Substitutions in a minibinder against a Saprospirales helix-turn-helix transcriptional regulator

Target sequence: MKSFNENFDPVFLSDNIRSLRKLRNWSQEELAQKIGLNRGNIASYEKGTAEPKICNLLKLAQLFGVSIFDLTGKDLRNGEEGAQLAVVGPFSMQDQERLQALVTRFKELEKVVESIYNCHCFNMKHTDDPDKDLQTLNLHFEQLHQVTHALLKSHQNLLDFVQEKCLGQSRPEE

Starting binder: MRFPRRIILRLIEIEEEIDKLLEKLIEILKRAKKLVKNPEFRREYARAIEEVRREIRRRRRRRR

Predicted starting complex, target first:
């Protein structure tokens, strides 16, 4: 049932794309042409059988004038049209709040992961005469931590960049 | 400027990769709990497993 079909919650995305297209009185072909795809791509997105790549998702969000967070995570079928969100600049106030929440959650996650790794290192240091299975486990733990740490560090750098460039500015840039 | 919105989408994708690595961390913690003989260390690994599970559940609920 959960066969890796989720980078986003596709239930809202497919319905939102269809609804926003119909609100603009565009055919699937017209929408495809506006973002550089074919009609079949749009049909698949609206059925939920394919997910747009990131660049196409961003093009859809920009074209419809809605935030990418709302496009993917909010039911837009009966709600706000995209036009007002497009006036706010590169991020809506809701987008800024959601980005700040992600930053906060990521910092909490980093603390949890590092605490667990430090606890494991302490336990290994204070385990006398570890057998071969435990020695092998410790090697795998260290390898996983190296990969996890690199990813968390890269993600933190990206979050810091976004927060610095997007949330620290008082005026939109378009 | 369209650049910040693409970055946000990338951030969301990286969050899913982190969830996958956290699942692997749970697997390794379970193996550590099973292999370590000290009862206090076993309890520490059990607490760590539950803490990671809570974080994964919190992160998934927020994306819905």
């Amino acid at each position: 049932m959960k066969s890796f079909n989720e980078n986003f919650d596709p239930v809202f995305l497919s319905d939102n794309i269809r609804s926003l297209r119909k609100l603009r009185n565009w055919s699937q072909e017209e929408l495809a042409q506006k973002i550089g795809l074919n009609r079949g791509n749009i049909a698949s997105y609206e059925k939920g059988t394919a997910e747009p790549k990131i660049c196409n998702l961003l093009k859809l969000a920009q074209l419809f004038g809605v935030s990418i967070f709302d496009l993917t995570g909010k039911d837009l079928r009966n709600g706000e049209e995209g036009a007002q969100l497009a006036v706010v600049g590169p991020f809506s106030m809701q987008d800024q709040e959601r980005l700040q929440a992600l930053v906060t959650r990521f910092k909490e996650l980093e603390k949890v992961v590092e605490s667990i790794y430090n606890c494991h290192c302490f336990n290994m240091k204070h385990t006398d005469d570890p057998d071969k299975d435990l020695q092998t486990l410790n090697l795998h733990f260290e390898q996983l931590h190296q990969v996890t740490h690199a990813l968390l560090k890269s993600h933190q750098n990206l979050l810091d960049f976004v927060q610095e460039k997007c949330l620290g500015q008082s005026r939109p840039e378009e | 400027m369209r650049f910040p919105r693409r970055i946000i989408l990338r951030l969301i994708e990286i969050e899913e990769e982190i969830d996958k690595l956290l699942e692997k961390l749970i697997e390794i913690l379970k193996r550590a709990k099973k292999l370590v003989k000290n009862p206090e260390f076993r309890r520490e690994y059990a607490r760590a497993i539950e803490e990671v599970r809570r974080e994964i559940r919190r992160r998934r609920r927020r994306r819905r």

None of these binders has been made or tested, and all structures and binding effects are computed predictions.

1. Problem: Binder Ile18 packs against the target's Phe106, Leu109, Leu151 and Leu152, while Tyr45 hydrogen-bonds to target His120. What is the predicted effect of I18W with Y45S on binding? Solution: Strongly negative. Trp18 hydrogen-bonds to target His155, but Ser45 loses the His120 bond and the binder shifts. Crowding by tryptophan, the missing tyrosine ring, or both may be responsible.

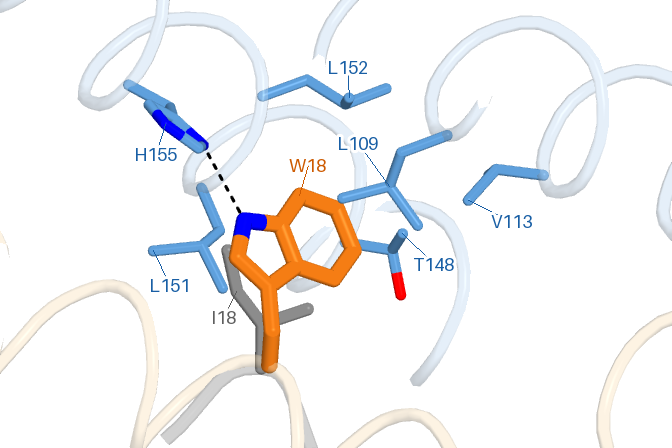
I18W near Leu109, Leu151 and His155, with the old side chain gray, the new one orange and target residues blue. Here and below, any dashes link polar atoms that lie close in one sampled model; the text goes by what most predictions agree on, which may be fewer bonds.

2. Problem: Binder Arg31 rests on the target's Leu137 and hydrogen-bonds to its His140. Is R31H a predicted gain, a loss or neutral? Solution: A large loss. His31 keeps the Leu137 contact but is probably too short to bond to His140, and the binder moves.

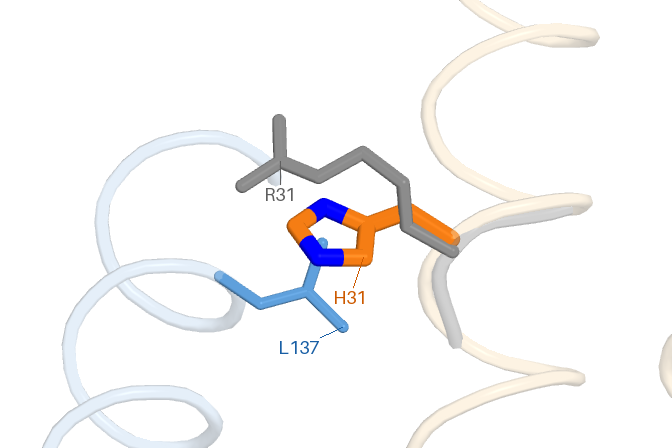
R31H beside target Leu137.

3. Problem: Binder Leu25 touches the target's Phe141 and Leu144, and Glu51 its Val112. Is L25H with E51R predicted to weaken the interaction? Solution: No, it tightens, and this mutant becomes the best design so far. His25 also reaches target Ile116 and Thr148, while Arg51 finds no steady partner. The ring's broader packing may help, though neither substitution is tried alone.

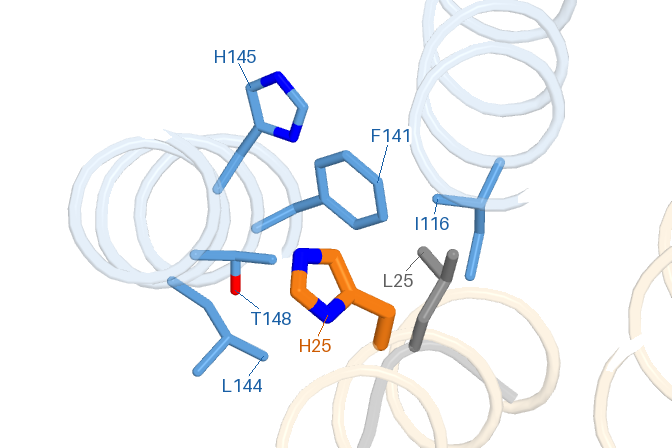
L25H among target Ile116, Phe141, Leu144 and Thr148.

4. Problem: Pro4, in the binder's opening loop, lies on target Phe69. Is P4M expected to make a stronger partner than the best design so far? Solution: No, an equivalent one, which is not kept. Met4 only grazes target Ile54 and Ile68, suggesting that the Phe69 contact matters little.

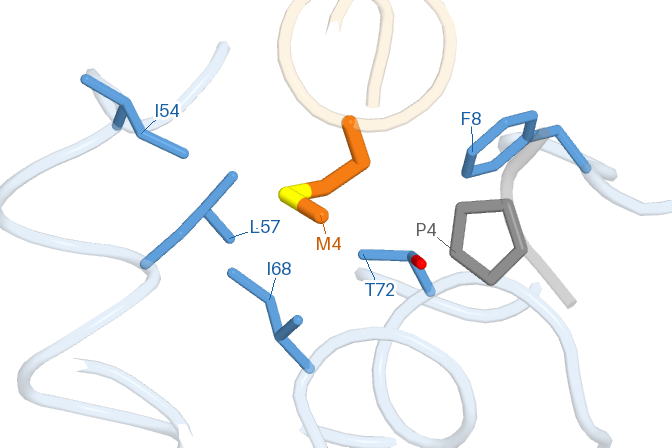
P4M near target Ile54 and Ile68.

5. Problem: Binder Ala32 brushes the target's Asn123, Leu134 and Leu137, and Glu55 touches its Val112. How do A32H and E55V together affect predicted binding? Solution: Negatively. His32 packs on target Leu137 and Phe141 and hydrogen-bonds to Asn138, while Val55 adds target Leu109 and a backbone bond to Arg105. However, binder Leu29 loses Phe141, so the larger residue at 32 may displace existing packing.

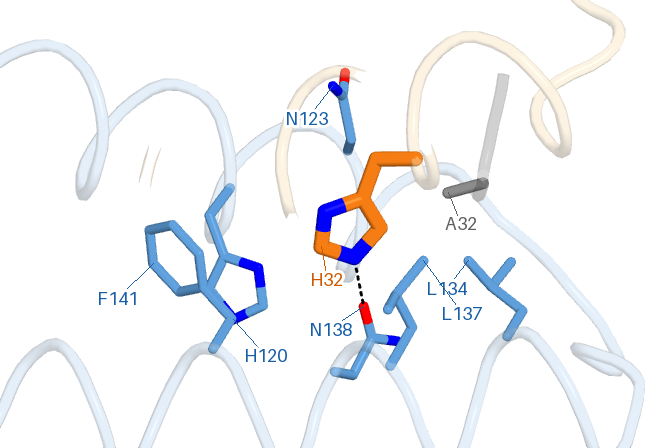
A32H near target Leu137, Asn138 and Phe141.

6. Problem: Binder Leu11 contacts the target's His155, Leu158 and Leu159, and Ile28 its Leu137, His140 and Phe141. Is L11M with I28M a modelled gain, a loss or neutral? Solution: Neutral, and it is not kept. Met11 extends to target Leu99 and Val162, and Met28 to Leu144. Methionine's flexibility may offset the extra hydrophobic contact.

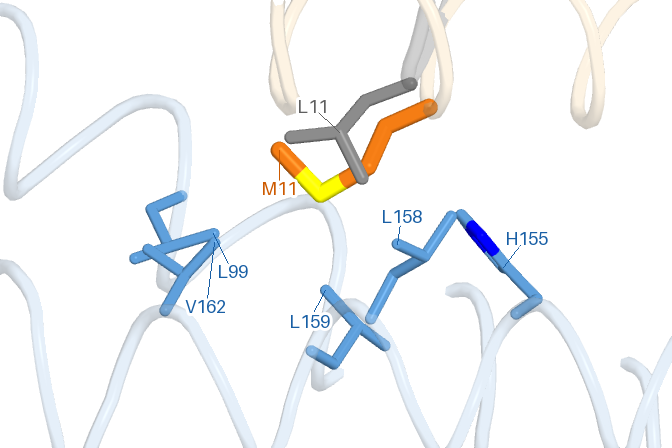
L11M among target Leu99, His155, Leu158, Leu159 and Val162.

7. Problem: Binder Leu29 sits against the target's Ile116, His120 and Phe141. Is L29V expected to weaken the interaction? Solution: Yes, it weakens it. Val29 keeps Ile116 and Phe141 but loses His120. A shorter, beta-branched side chain probably fills this space less well and is less suited to a helix.

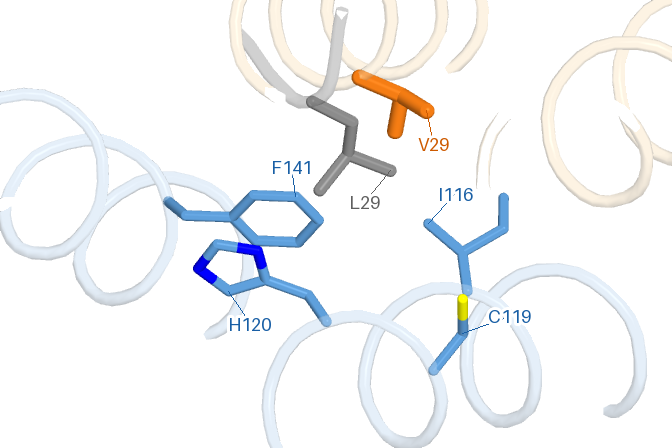
L29V near target Ile116, His120 and Phe141.

8. Problem: Binder Arg2 has no steady target contact, and Ile8 touches target Leu102. Does R2Y with I8V give a stronger predicted partner? Solution: No, a comparable one, so neither substitution stays. Tyr2 also lacks a partner, and Val8 only skims Leu102. Both positions appear peripheral.

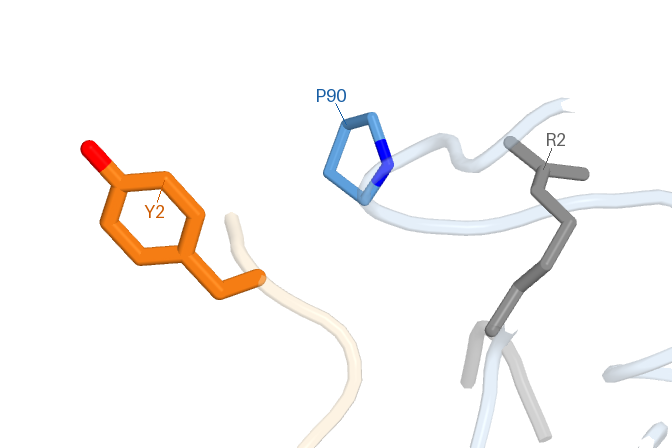
R2Y with target Pro90.

9. Problem: Binder Ile7 packs against the target's Phe69 and Leu158. What is the computed effect of I7L on binding? Solution: Neutral, and Ile7 stays. Leu7 keeps Leu158 and trades Phe69 for target Val162, apparently an even exchange in this design.

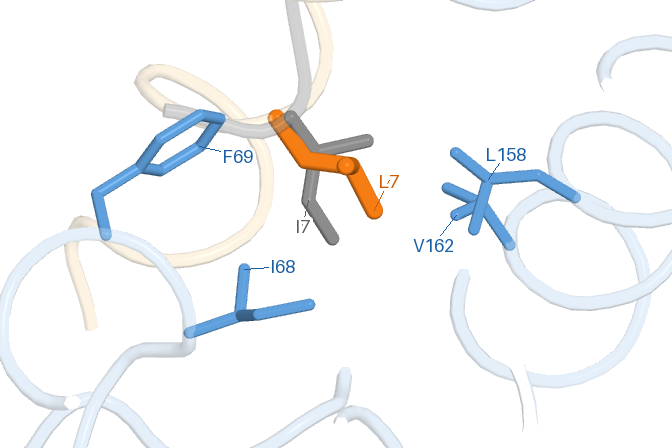
I7L near target Phe69, Leu158 and Val162.

10. Problem: Binder Glu15 forms a salt bridge with target Arg105 and a hydrogen bond with His155, while Leu29 touches target Ile116, His120 and Phe141. Is E15R with L29I a predicted gain, a loss or neutral? Solution: A large loss. Arg15 makes neither polar link, and Ile29, like valine, misses His120. A positive charge near Arg105 is plausibly unfavorable, but both substitutions may contribute.

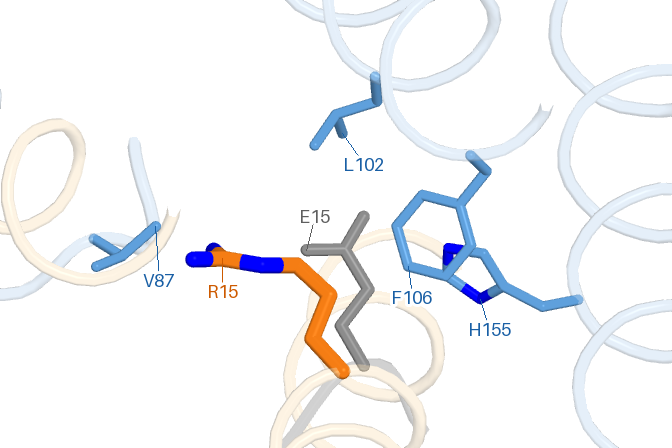
E15R near target Leu102, Phe106 and His155.

11. Problem: Binder His25 contacts the target's Ile116, Phe141, Leu144 and Thr148, and Phe41, on the second helix, its Phe122, Asn123 and His126. Is H25F with F41I predicted to weaken the interaction? Solution: Yes, greatly. Phe25 keeps its neighbors and adds target His145, whereas Ile41 loses Phe122 and binder Leu29 loses Phe141. Removing the ring at 41 is a possible cause, though it is not isolated.

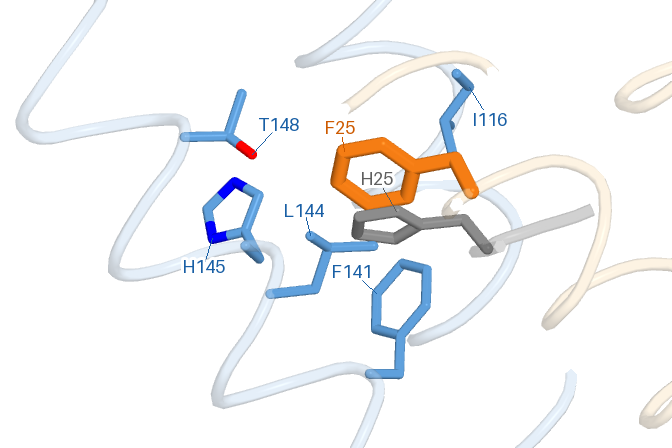
H25F among target Ile116, Phe141, Leu144, His145 and Thr148.

12. Problem: Binder Arg2 has no steady partner, and Arg6 grazes target Thr72. Is R2N with R6L expected to make a stronger partner? Solution: No, a similar one, which is set aside. Asn2 and Leu6 only brush target Phe69 and Thr72 respectively, probably too lightly to matter.

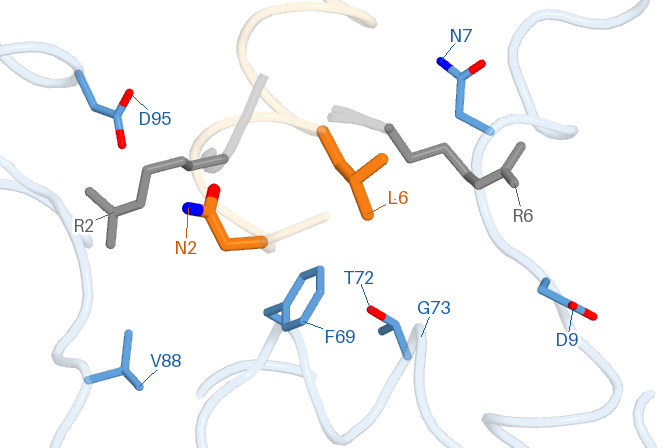
R2N and R6L with target Phe69 and Thr72.

13. Problem: Binder Glu15 pairs with the target's Arg105 and His155, and Ile28 lies against its Leu137, His140 and Phe141. What is the predicted effect of E15K with I28F? Solution: Strongly negative. The mutant cannot be placed reliably on the target, so its contacts are unknown. Charge reversal at 15 or excess bulk at 28 could be the reason.

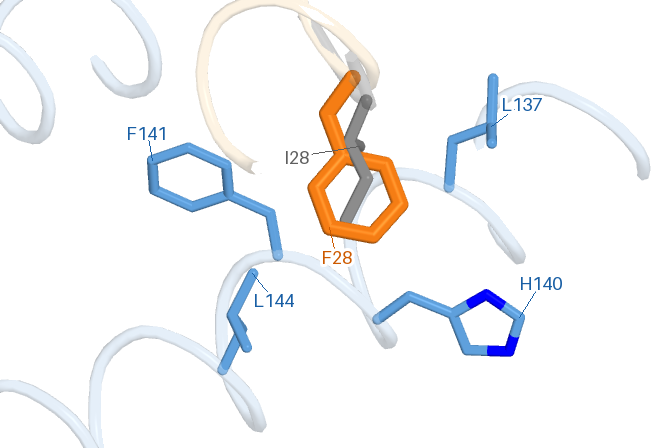
I28F with target Leu137, His140, Phe141 and Leu144.

14. Problem: Binder Leu11 packs on the target's His155, Leu158 and Leu159, with a backbone bond to His155, while Arg47 has no steady contact. Is L11N with R47E a computed gain, a loss or neutral? Solution: A gain, and both substitutions carry forward. In a shifted pose, Asn11 touches target Leu102 and hydrogen-bonds to His155, which binder Glu15 no longer does. Glu47 remains unpaired. A small polar side chain may suit His155, but the reduced positive charge from R47E could also help.

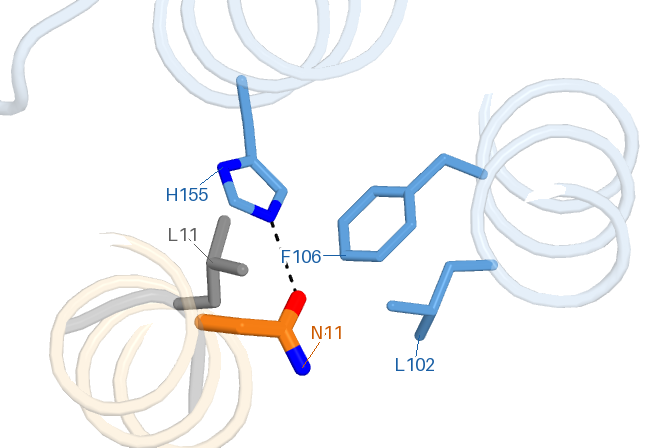
L11N near target Leu102, Phe106 and His155.

15. Problem: Binder Glu15 now bridges to target Arg105 and touches Phe106. Is E15Q predicted to weaken the interaction? Solution: No, it is essentially unaffected, and Glu15 stays. Gln15 gives up the salt bridge but hydrogen-bonds to target His155, which may compensate. Negative charge here seems dispensable.

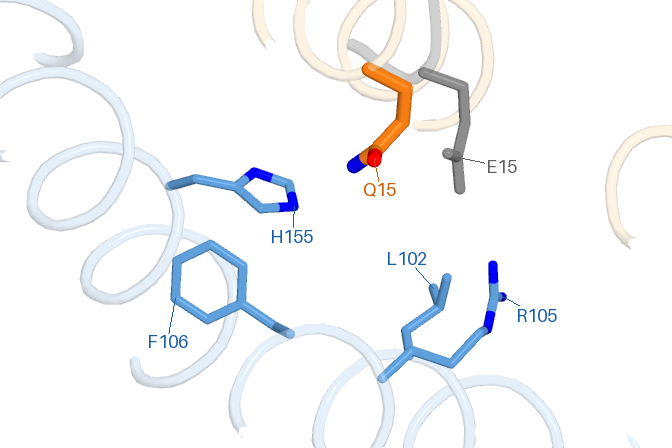
E15Q near target Arg105, Phe106 and His155.

16. Problem: Binder Ile7 now rests on target Val162. Does I7L give a stronger predicted partner in this background? Solution: No, a weaker one. The binder shifts and Leu7 holds no steady contact. Since the same substitution is neutral in mutant 9, its effect probably depends on how this end of the helix sits.

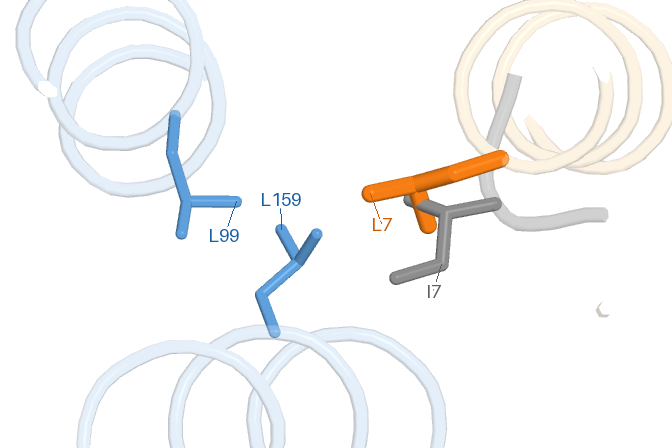
I7L with target Leu99 and Leu159.

17. Problem: Binder Ile18 packs against the target's Phe106, Leu109 and Leu152. What is the modelled effect of I18E on binding? Solution: Positive, making this the best design so far. Glu18 packs along target Leu109, Leu151 and Leu152 and hydrogen-bonds to His155, while binder Arg31 bonds to target His140. Glutamate's stem probably supplies packing while its tip satisfies the histidine. Trp18 bonds to His155 too in mutant 1, so that bond is no guarantee of a gain.

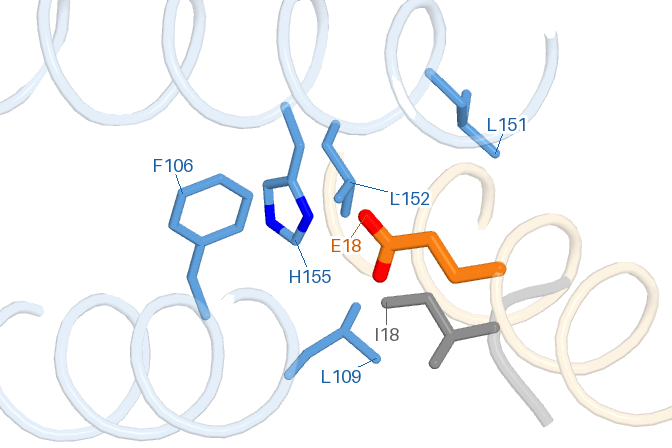
I18E among target Leu109, Leu151, Leu152 and His155.

18. Problem: Binder Met1 and Pro4 touch the target's loop residues Gly89 and Phe91 respectively. Is M1I with P4I a predicted gain, a loss or neutral? Solution: A large loss. Ile1 loses contact, while Ile4 keeps Phe91 and adds target Cys166. The binder shifts, and its Ile7, Arg10 and Asn11 lose their links to target Val162, Leu158 and His155. Altering the loop may unseat the neighboring helix.

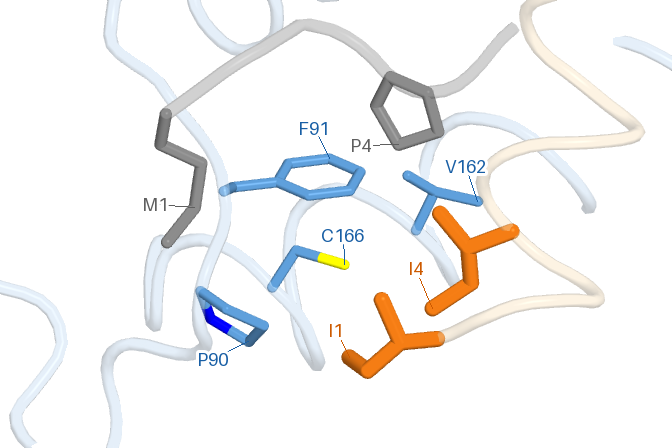
M1I and P4I near target Pro90, Phe91 and Cys166.

19. Problem: Binder His25 touches the target's Ile116, Leu144 and Thr148, and Arg62 bridges to target Glu108 while lying near the like-charged Arg105. Is H25F with R62E expected to weaken the interaction? Solution: No, it is about the same, and neither substitution is kept. Phe25 adds target Phe141 and Glu62 bridges to Arg105 instead, but binder Arg31 loses its His140 bond. These changes may cancel. The apparent tolerance of Phe25 points toward F41I as the trouble in mutant 11.

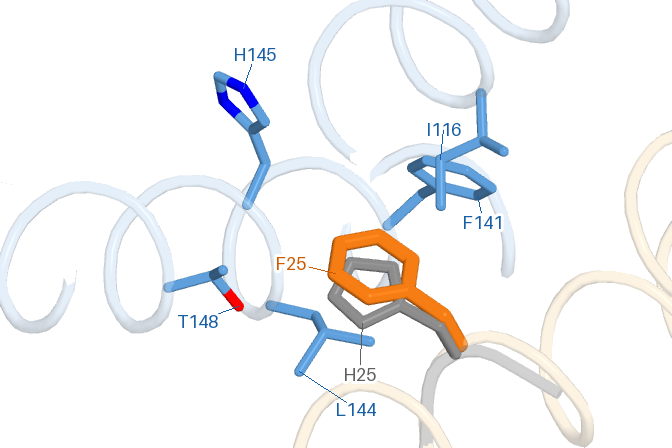
H25F with target Ile116, Phe141, Leu144 and Thr148.

The best design overall is mutant 17, which carries L11N, I18E, L25H, R47E and E51R. It is predicted to bind far better than the starting binder, with a confidently modelled interface.

Final binder: MRFPRRIILRNIEIEEEEDKLLEKHIEILKRAKKLVKNPEFRREYAEAIERVRREIRRRRRRRR

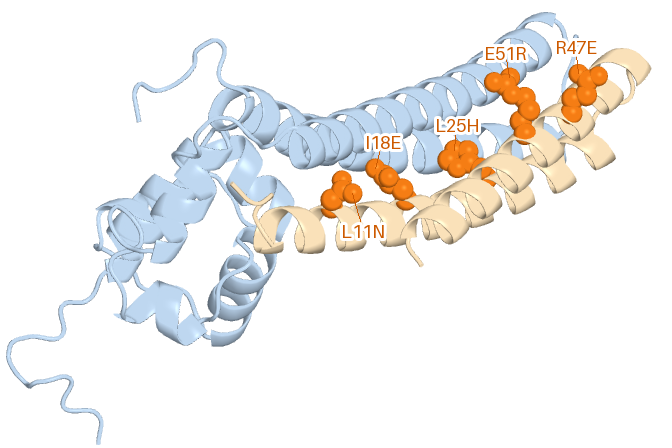
The final complex, with the target pale blue, the binder pale orange and the substituted side chains as orange spheres.

The predictions favor a first binder helix that lays Ile14, Leu21, Leu22, Ile28, Leu29 and Leu35 along the target's hydrophobic helical surface, with polar groups where target histidines interrupt it. Binder Asn11 and Glu18 serve target His155, and the long Arg31 reaches His140. Position 25 accommodates a ring, and position 15 takes glutamate or glutamine. On the second helix, the favored design keeps aromatic Phe41 and Tyr45 against target His120, Asn123 and His126, with Arg51 bonding to target Ser115 and Arg58 and Arg62 pairing with Glu108.

The predictions argue against shortening binder Arg31, putting valine at 29 or, in the final pose, leucine at 7. Less certainly, since these substitutions come in pairs, they disfavor positive charge at 15, bulky rings at 18, 28 or 32, loss of the rings at 41 and 45, and replacing Met1 and Pro4 together. Added contacts alone do not ensure better predicted binding.